# Nanobody mutants against an Actinomycetota catechol 2,3-dioxygenase-like lactoylglutathione lyase family enzyme

Target sequence: MQISNVLAGVAVSDLPRARRWYESLFGRGVDAEPMAGLVEWHTPGGVVQLVSDPERAGGSLVTLQVPDARQALTELAERDGPTVDLDDTTSDKVLFARVTDPDGNAITVVQVREGVRLSP

Starting nanobody, numbered sequentially along the chain: EVQLVESGGGLVQTGDSLRLSCAASGSTSGIDNMAWFRQAPGKQRELVARVVVGYDPYYADFAKVRFTISRDTAKQTVYLQMSSLRPEDTAVYYCAVVLSPTHYWGQGTQVTVSS

This is the structural model for those sequences.
Amino acid sequence: MQISNVLAGVAVSDLPRARRWYESLFGRGVDAEPMAGLVEWHTPGGVVQLVSDPERAGGSLVTLQVPDARQALTELAERDGPTVDLDDTTSDKVLFARVTDPDGNAITVVQVREGVRLSP
Amino acid sequence: EVQLVESGGGLVQTGDSLRLSCAASGSTSGIDNMAWFRQAPGKQRELVARVVVGYDPYYADFAKVRFTISRDTAKQTVYLQMSSLRPEDTAVYYCAVVLSPTHYWGQGTQVTVSS
Repeated sequence: MQISNVLAGVAVSDLPRARRWYESLFGRGVDAEPMAGLVEWHTPGGVVQLVSDPERAGGSLVTLQVPDARQALTELAERDGPTVDLDDTTSDKVLFARVTDPDGNAITVVQVREGVRLSP
Repeated sequence: EVQLVESGGGLVQTGDSLRLSCAASGSTSGIDNMAWFRQAPGKQRELVARVVVGYDPYYADFAKVRFTISRDTAKQTVYLQMSSLRPEDTAVYYCAVVLSPTHYWGQGTQVTVSS
């Protein structure tokens, strides 16, 4: 199997409401709307999709690796997003925080600590 | 494990009100997402309403005016207050809970609205 990209799908109950929340999370508007009921943000590491799917909403798990998790969470709060605590004590390899979206989907913001390599 | 028990369904007349209840038991720590779905005969199951801790409830368009979802966090119970019931509200109503990534469903409670 030759894979050219990875797309992470997040199931949501109400696409307009979820879109506003994720625009706040990412600090920018969507990058694409390939079809009705599906919008995307394109990052250097992959694609995050919001999919209108009420039965699956709330069960999605997505981890977003960022260069500076504390700054990302501060900027999120400044954009009227949720205020969450950054865990900087559980791991000597990462800093992380769990952010819950309006459907209860678990979005983890993670920073790999400076000088740490998670995989060969 | 989470067990869900729905109650409050039954046979009612057009215009009546009915309150459905769903009690969660078992390993309920961390349940933040509770919802009501319904499935009418011959139709796909559809979301009625969802409540997530920290957010305003979501309602499907058909439910926005006539139905109210609420949660009693002390009792780990979610309610659906249905008003001005119509024959088209006849369905099996299911309680759903998400402990990400796992979805738990109740067995459903029948609501039948006669004309």

Every structure and binding outcome below comes from computation, and nothing has been measured experimentally.

## 1. Y55K

Y55K, in CDR2, is expected to reduce affinity sharply relative to the starting nanobody, which serves as the parent sequence. The binder's Y55 hydrogen bonds to target W21 and the backbone of target T100, and lies against W21, T100, D101 and P102. With lysine, the complex cannot be modelled reliably. A flexible, charged chain probably cannot replace the flat ring and its hydroxyl, and the mutation is discarded.

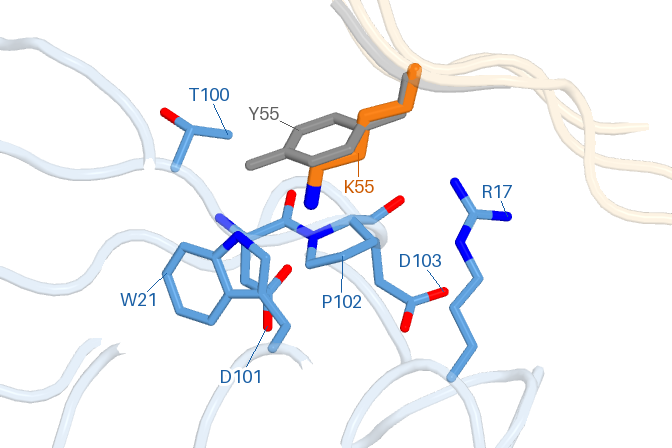
Y55K overlaid on the parent pose near target W21, T100, D101 and P102, with the old side chain in gray, the new one in orange and target residues in blue. Each close-up shows one of several predicted models, with close polar atoms joined by dashes; the text follows the consensus of the predictions, so the two can differ.

## 2. Y55R

The Y55R mutant is a much poorer predicted binder and is also dropped. Arginine offers a planar end group and hydrogen bond donors, yet no dependable binding geometry emerges. Although the acidic target D101 is nearby, this patch seems to suit tyrosine's ring better than a positive charge.

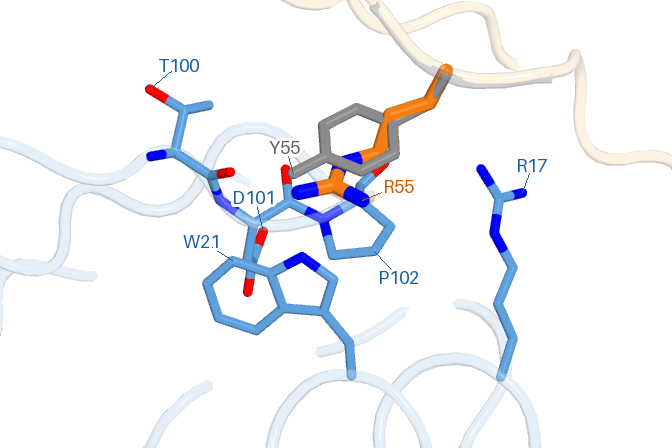
Y55R overlaid on the parent pose, with target R17, W21, T100, D101 and P102.

## 3. R50S

R50S, also in CDR2, is predicted to be very harmful. The binder's R50 forms a salt bridge with target D103 and hydrogen bonds to target S13 and the P54 backbone, linking segments that are far apart in sequence. Serine is neutral and probably too short to span them. The mutant has no reliable placement on the target, so R50 stays.

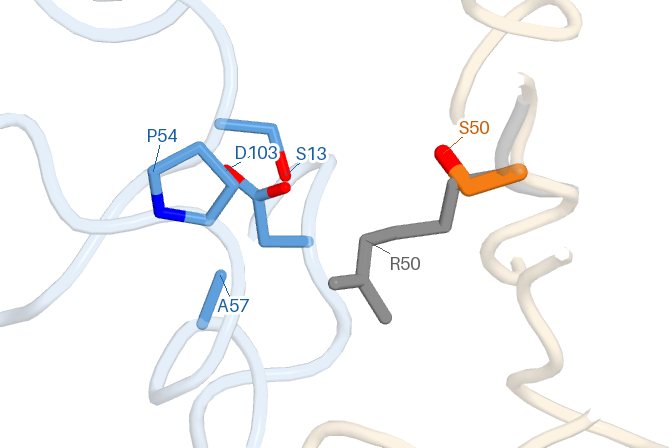
R50S overlaid on the parent pose, with target S13, P54, A57 and D103.

## 4. N33F

With N33F in CDR1, the modelled interaction gets much weaker. The binder's N33 hydrogen bonds to the backbone of target D103, in the same loop that R50 engages. Phenylalanine cannot make that bond, and its bulk may crowd the loop. The mutant's position on the target is uncertain, and the parent sequence is kept.

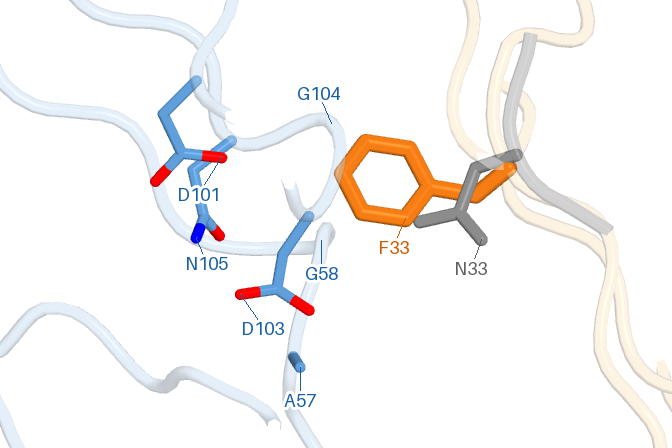
N33F overlaid on the parent pose, with target residues including G58, D101, D103 and G104.

## 5. H103W

H103W, in CDR3, is expected to hurt binding. The binder's H103 rests against target R56 and G59, where a helix gives way to a loop. Tryptophan keeps an aromatic ring and an NH group but is considerably larger, and the model no longer settles on a trustworthy arrangement. Space here may be limited, and the mutation is not retained.

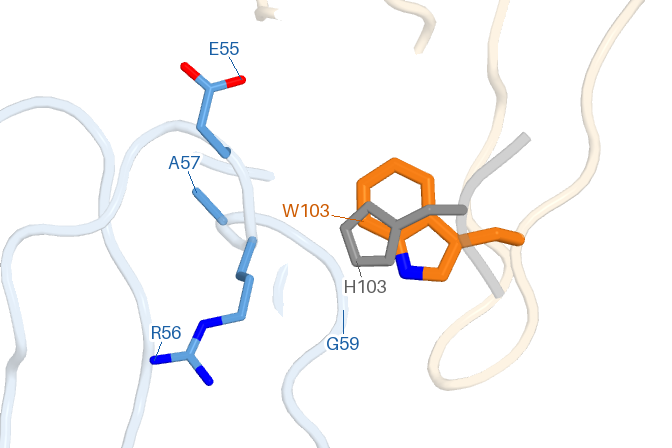
H103W beside target E55, R56, A57 and G59.

## 6. D32Q

The CDR1 mutant D32Q is a better predicted binder. The binder's D32 has no consistent contact with the target, whereas Q32 just reaches target T100. So light a contact hardly explains the gain. Removing a negative charge near a target segment that carries D101 and D103 may contribute. D32Q becomes part of the parent sequence.

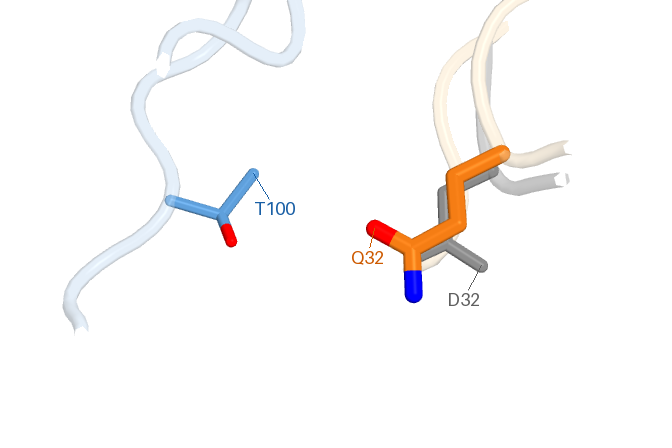
D32Q beside target T100.

## 7. P101N

P101N, in CDR3, is expected to reduce affinity. In the current parent sequence, the binder's P101 only grazes target G59. Asparagine sits more firmly against G59 and adds a hydrogen bond to the backbone of target S60, so the contacts do not account for the loss. Proline restricts backbone motion and may hold CDR3 in a useful shape. P101 is kept.

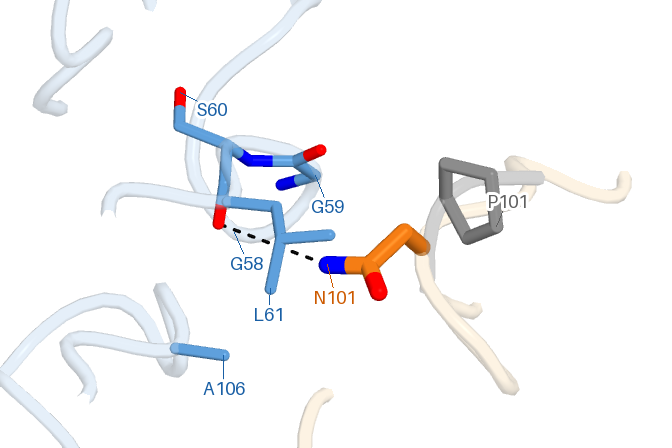
P101N beside target G58, G59, S60, L61 and A106.

## 8. Y55H

Y55H is predicted to be strongly harmful and is set aside. The binder's Y55 still hydrogen bonds to target W21 and the T100 backbone while covering T100, D101 and P102. Histidine is aromatic and polar, but gives no credible model of the complex. Its shorter side chain probably cannot reach the partners of the tyrosine hydroxyl, which suggests that a ring alone is not enough.

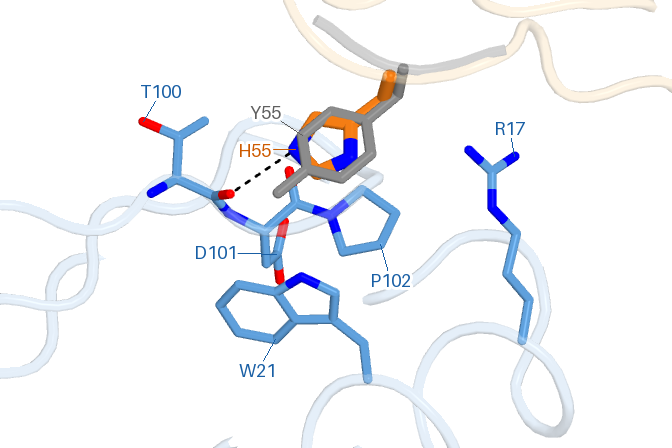
Y55H beside target R17, W21, T100, D101 and P102.

## 9. M34Q/S100G

With M34Q/S100G, the modelled interaction gets stronger. Binder position 34, in CDR1, makes no lasting target contact as either methionine or glutamine. In CDR3, the binder's S100 brushes target G58, G59 and L61, and G100 keeps only the light contacts with G58 and G59.

These contacts offer no clear reason for the gain. Glycine might let CDR3 adjust to the target loop, or Q34 might act through the nanobody's own fold. Neither mutation is tested alone, so neither can be credited, and both enter the parent sequence.

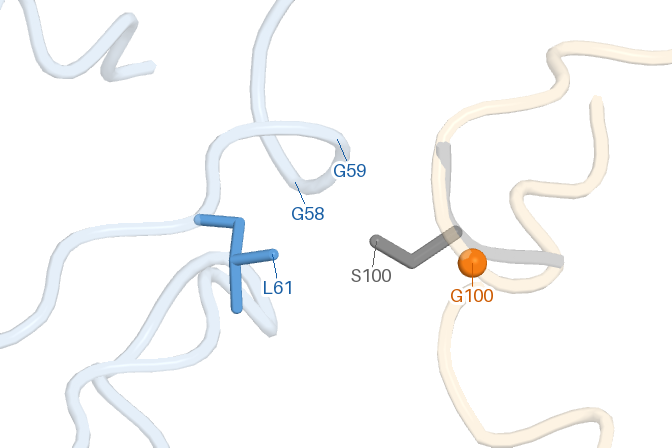
S100G beside target G58, G59 and L61.

## 10. P101N

On the updated parent sequence, P101N is expected to hurt binding severely. The binder's P101 again makes only slight contact with target G59, but this time the mutant cannot be placed with confidence. With glycine now at binder position 100, losing the neighboring proline may leave CDR3 too flexible. The mutation is again rejected.

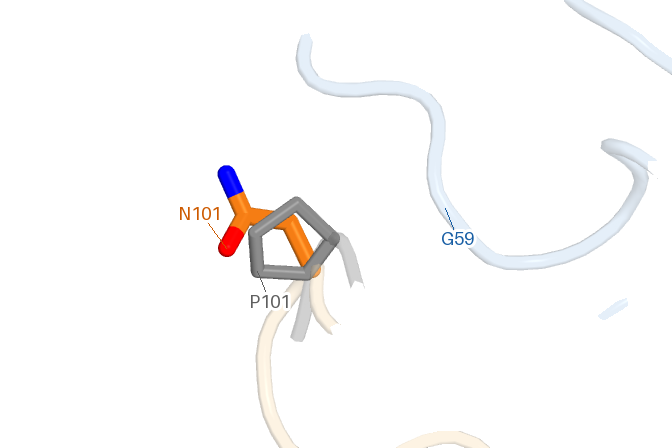
P101N beside target G59.

## 11. G30N

G30N, in CDR1, is predicted to be harmless, with no clear benefit. Neither glycine nor asparagine at this binder position is in steady contact with the target, which fits the lack of effect. The parent sequence keeps G30.

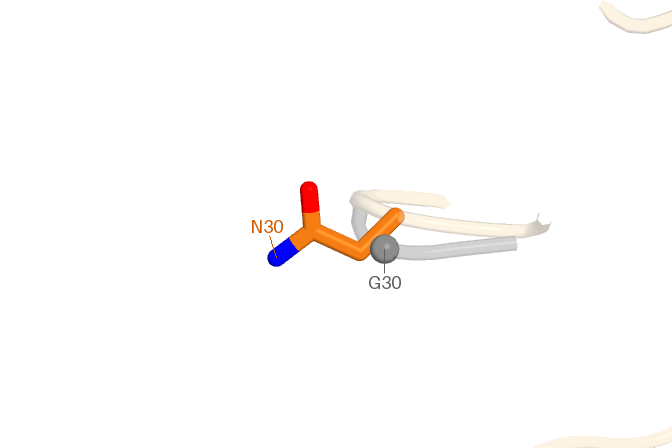
G30N, with no target residue close enough to be drawn.

## 12. H103F

The H103F mutant is a far poorer predicted binder. In the current parent sequence, the binder's H103 lies against target R56 and hydrogen bonds to the backbone of target E55 and R56. Phenylalanine preserves a ring but has no nitrogen to make such bonds, and the modelled complex becomes unreliable. Together with H103W, this suggests that the site needs both polarity and compactness. H103 stays.

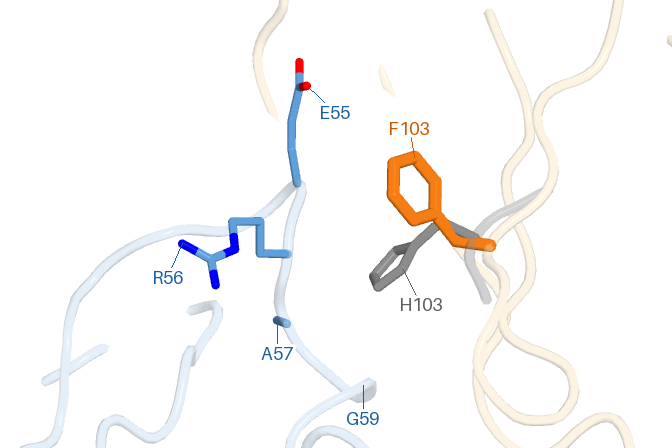
H103F overlaid on the parent pose, with target E55, R56, A57 and G59.

## 13. V98Q/P101Q

V98Q/P101Q, both in CDR3, is expected to reduce affinity greatly. The binder's V98 sits against target G58, and its P101 lightly contacts target G59. Glycines leave the target backbone exposed, a surface that compact nonpolar side chains can approach closely. The longer, polar glutamines yield no well-defined complex. The loss agrees with the earlier replacements of P101, but the share due to V98Q is unknown. Neither mutation is carried forward.

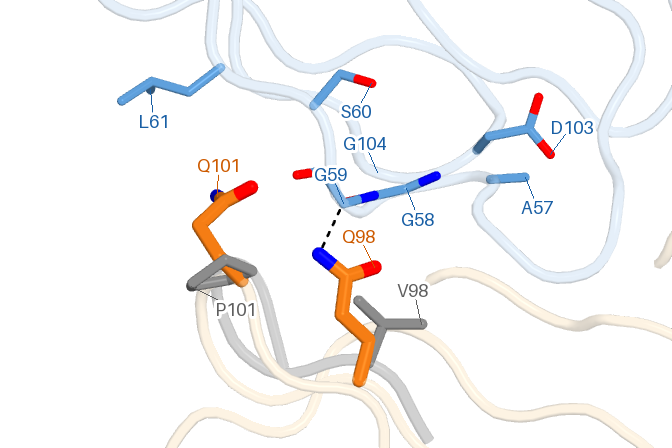
V98Q/P101Q beside target residues including G58, G59, S60 and L61.

## 14. P57A

With P57A in CDR2, the modelled interaction is essentially unchanged. Proline and alanine at this binder position both make only marginal contact with target R17. Unlike the proline in CDR3, this one appears dispensable, but alanine brings no advantage and the parent sequence retains P57.

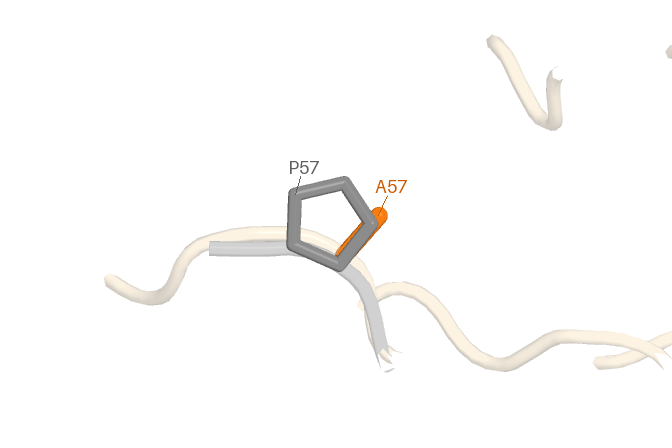
P57A, with no target residue near enough to appear.

## 15. Y58W

Y58W, in CDR2, is predicted to be highly harmful. The binder's Y58 lies against the target loop residues S13 and D14. Tryptophan is wider and lacks the hydroxyl, and no convincing bound arrangement is found for the mutant. The larger ring may fit poorly against this polar loop, so Y58 is kept.

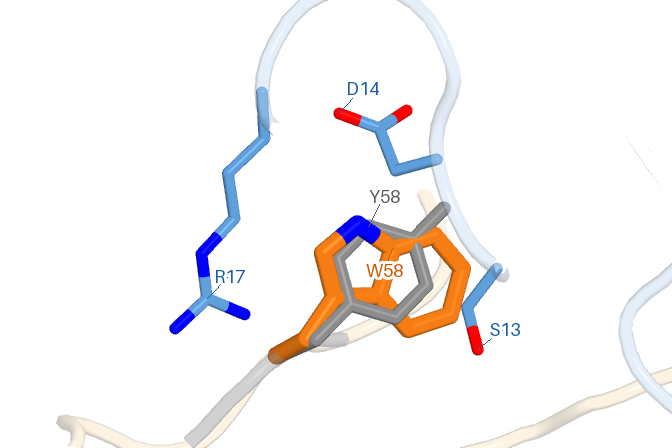
Y58W overlaid on the parent pose, with target S13, D14 and R17.

## 16. Y55R

Y55R, now combined with D32Q/M34Q/S100G, is again expected to hurt binding badly. It removes the binder tyrosine that hydrogen bonds to target W21 and the T100 backbone and covers T100 through P102. As before, the complex cannot be modelled dependably. The gains made elsewhere do not appear to compensate, and the mutation is discarded.

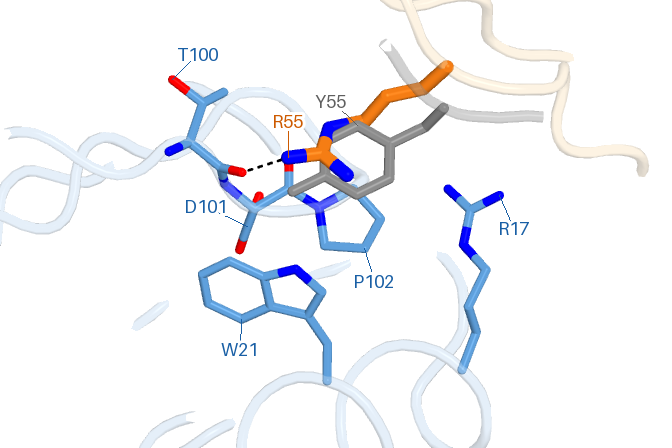
Y55R beside target R17, W21, T100, D101 and P102.

## 17. H103R

H103R makes the modelled interaction much weaker. The binder's H103 bonds to the backbone of target E55 and R56 while resting against R56, whereas the arginine mutant has no secure placement. Arginine can donate hydrogen bonds, but it is longer and would bring a positive charge close to target R56. Histidine's small polar ring seems to fit better than any replacement tried, and it remains.

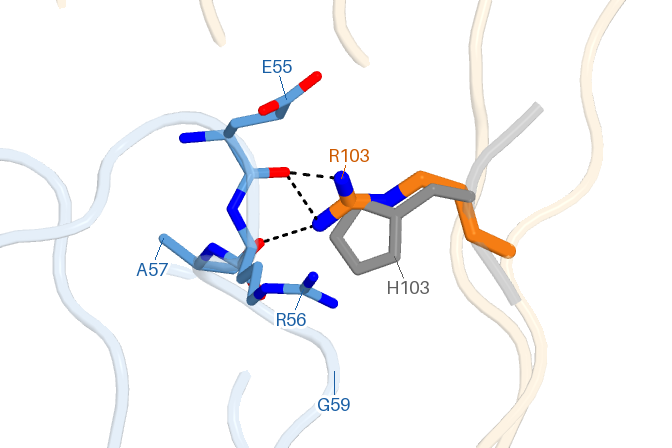
H103R beside target E55, R56, A57 and G59.

## 18. D56P

D56P, in CDR2, is expected to enhance affinity. The backbone of the binder's D56 hydrogen bonds to target R17, while P56 only skims that residue. However, the binder's Y58 gains a hydrogen bond to target D14 and now lies against R17 as well. Proline may stiffen CDR2 in a shape that presents Y58 better, outweighing the lost bond. D56P is carried forward.

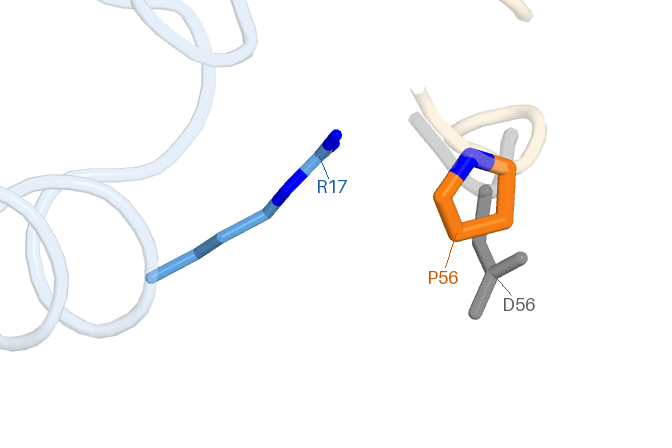
D56P beside target R17.

## Final design and what the target favors

The best design overall is D32Q/M34Q/D56P/S100G. It is a much better predicted binder than the starting nanobody, although its modelled interface is only moderately confident.

Final sequence: EVQLVESGGGLVQTGDSLRLSCAASGSTSGIQNQAWFRQAPGKQRELVARVVVGYPPYYADFAKVRFTISRDTAKQTVYLQMSSLRPEDTAVYYCAVVLGPTHYWGQGTQVTVSS

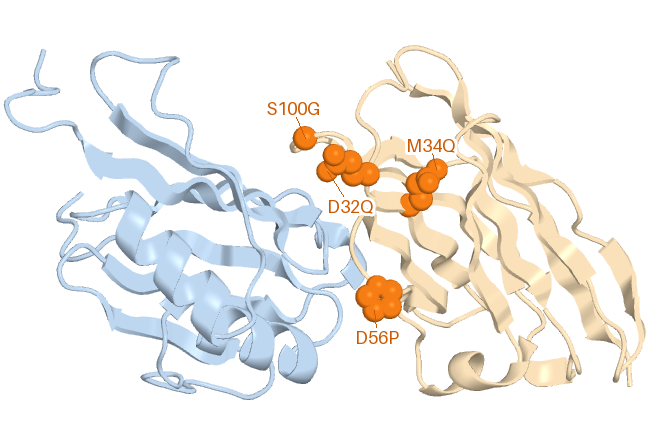
The whole final complex, with the target in pale blue, the binder in pale orange and the side chains that differ from the start as orange spheres.

The predictions favor conserving the central CDR2 contacts. Binder position 55 calls for tyrosine, whose ring covers target T100 through P102 and which hydrogen bonds to target W21 and the T100 backbone. Position 50 favors a long, positive arginine that pairs with target D103 and reaches S13 and the P54 backbone. Position 58 favors tyrosine against target S13, D14 and R17. In CDR1, a small polar asparagine at 33 suits the target D103 backbone.

In CDR3, the predictions favor histidine at 103, which in the final model bonds to the backbone of target E55, R56 and A57. They also favor proline at 101, possibly for loop shape. The binder's V98 lies against target G58 but is never changed alone. The binder's V52 covers target P102 and D103, and its framework residues F37, L47 and W105 meet the target's P54–E55 patch, where binder R45 forms a salt bridge with E55. These last positions are not tested by mutation.

The predictions argue against lysine, arginine or histidine at binder position 55, serine at 50, larger side chains at 33, 58 and 103, and loss of the proline at 101, even when a replacement adds a hydrogen bond. The predicted gains come instead from positions with little or no side-chain contact: glutamine at 32, proline at 56, and the combination of glutamine at 34 with glycine at 100.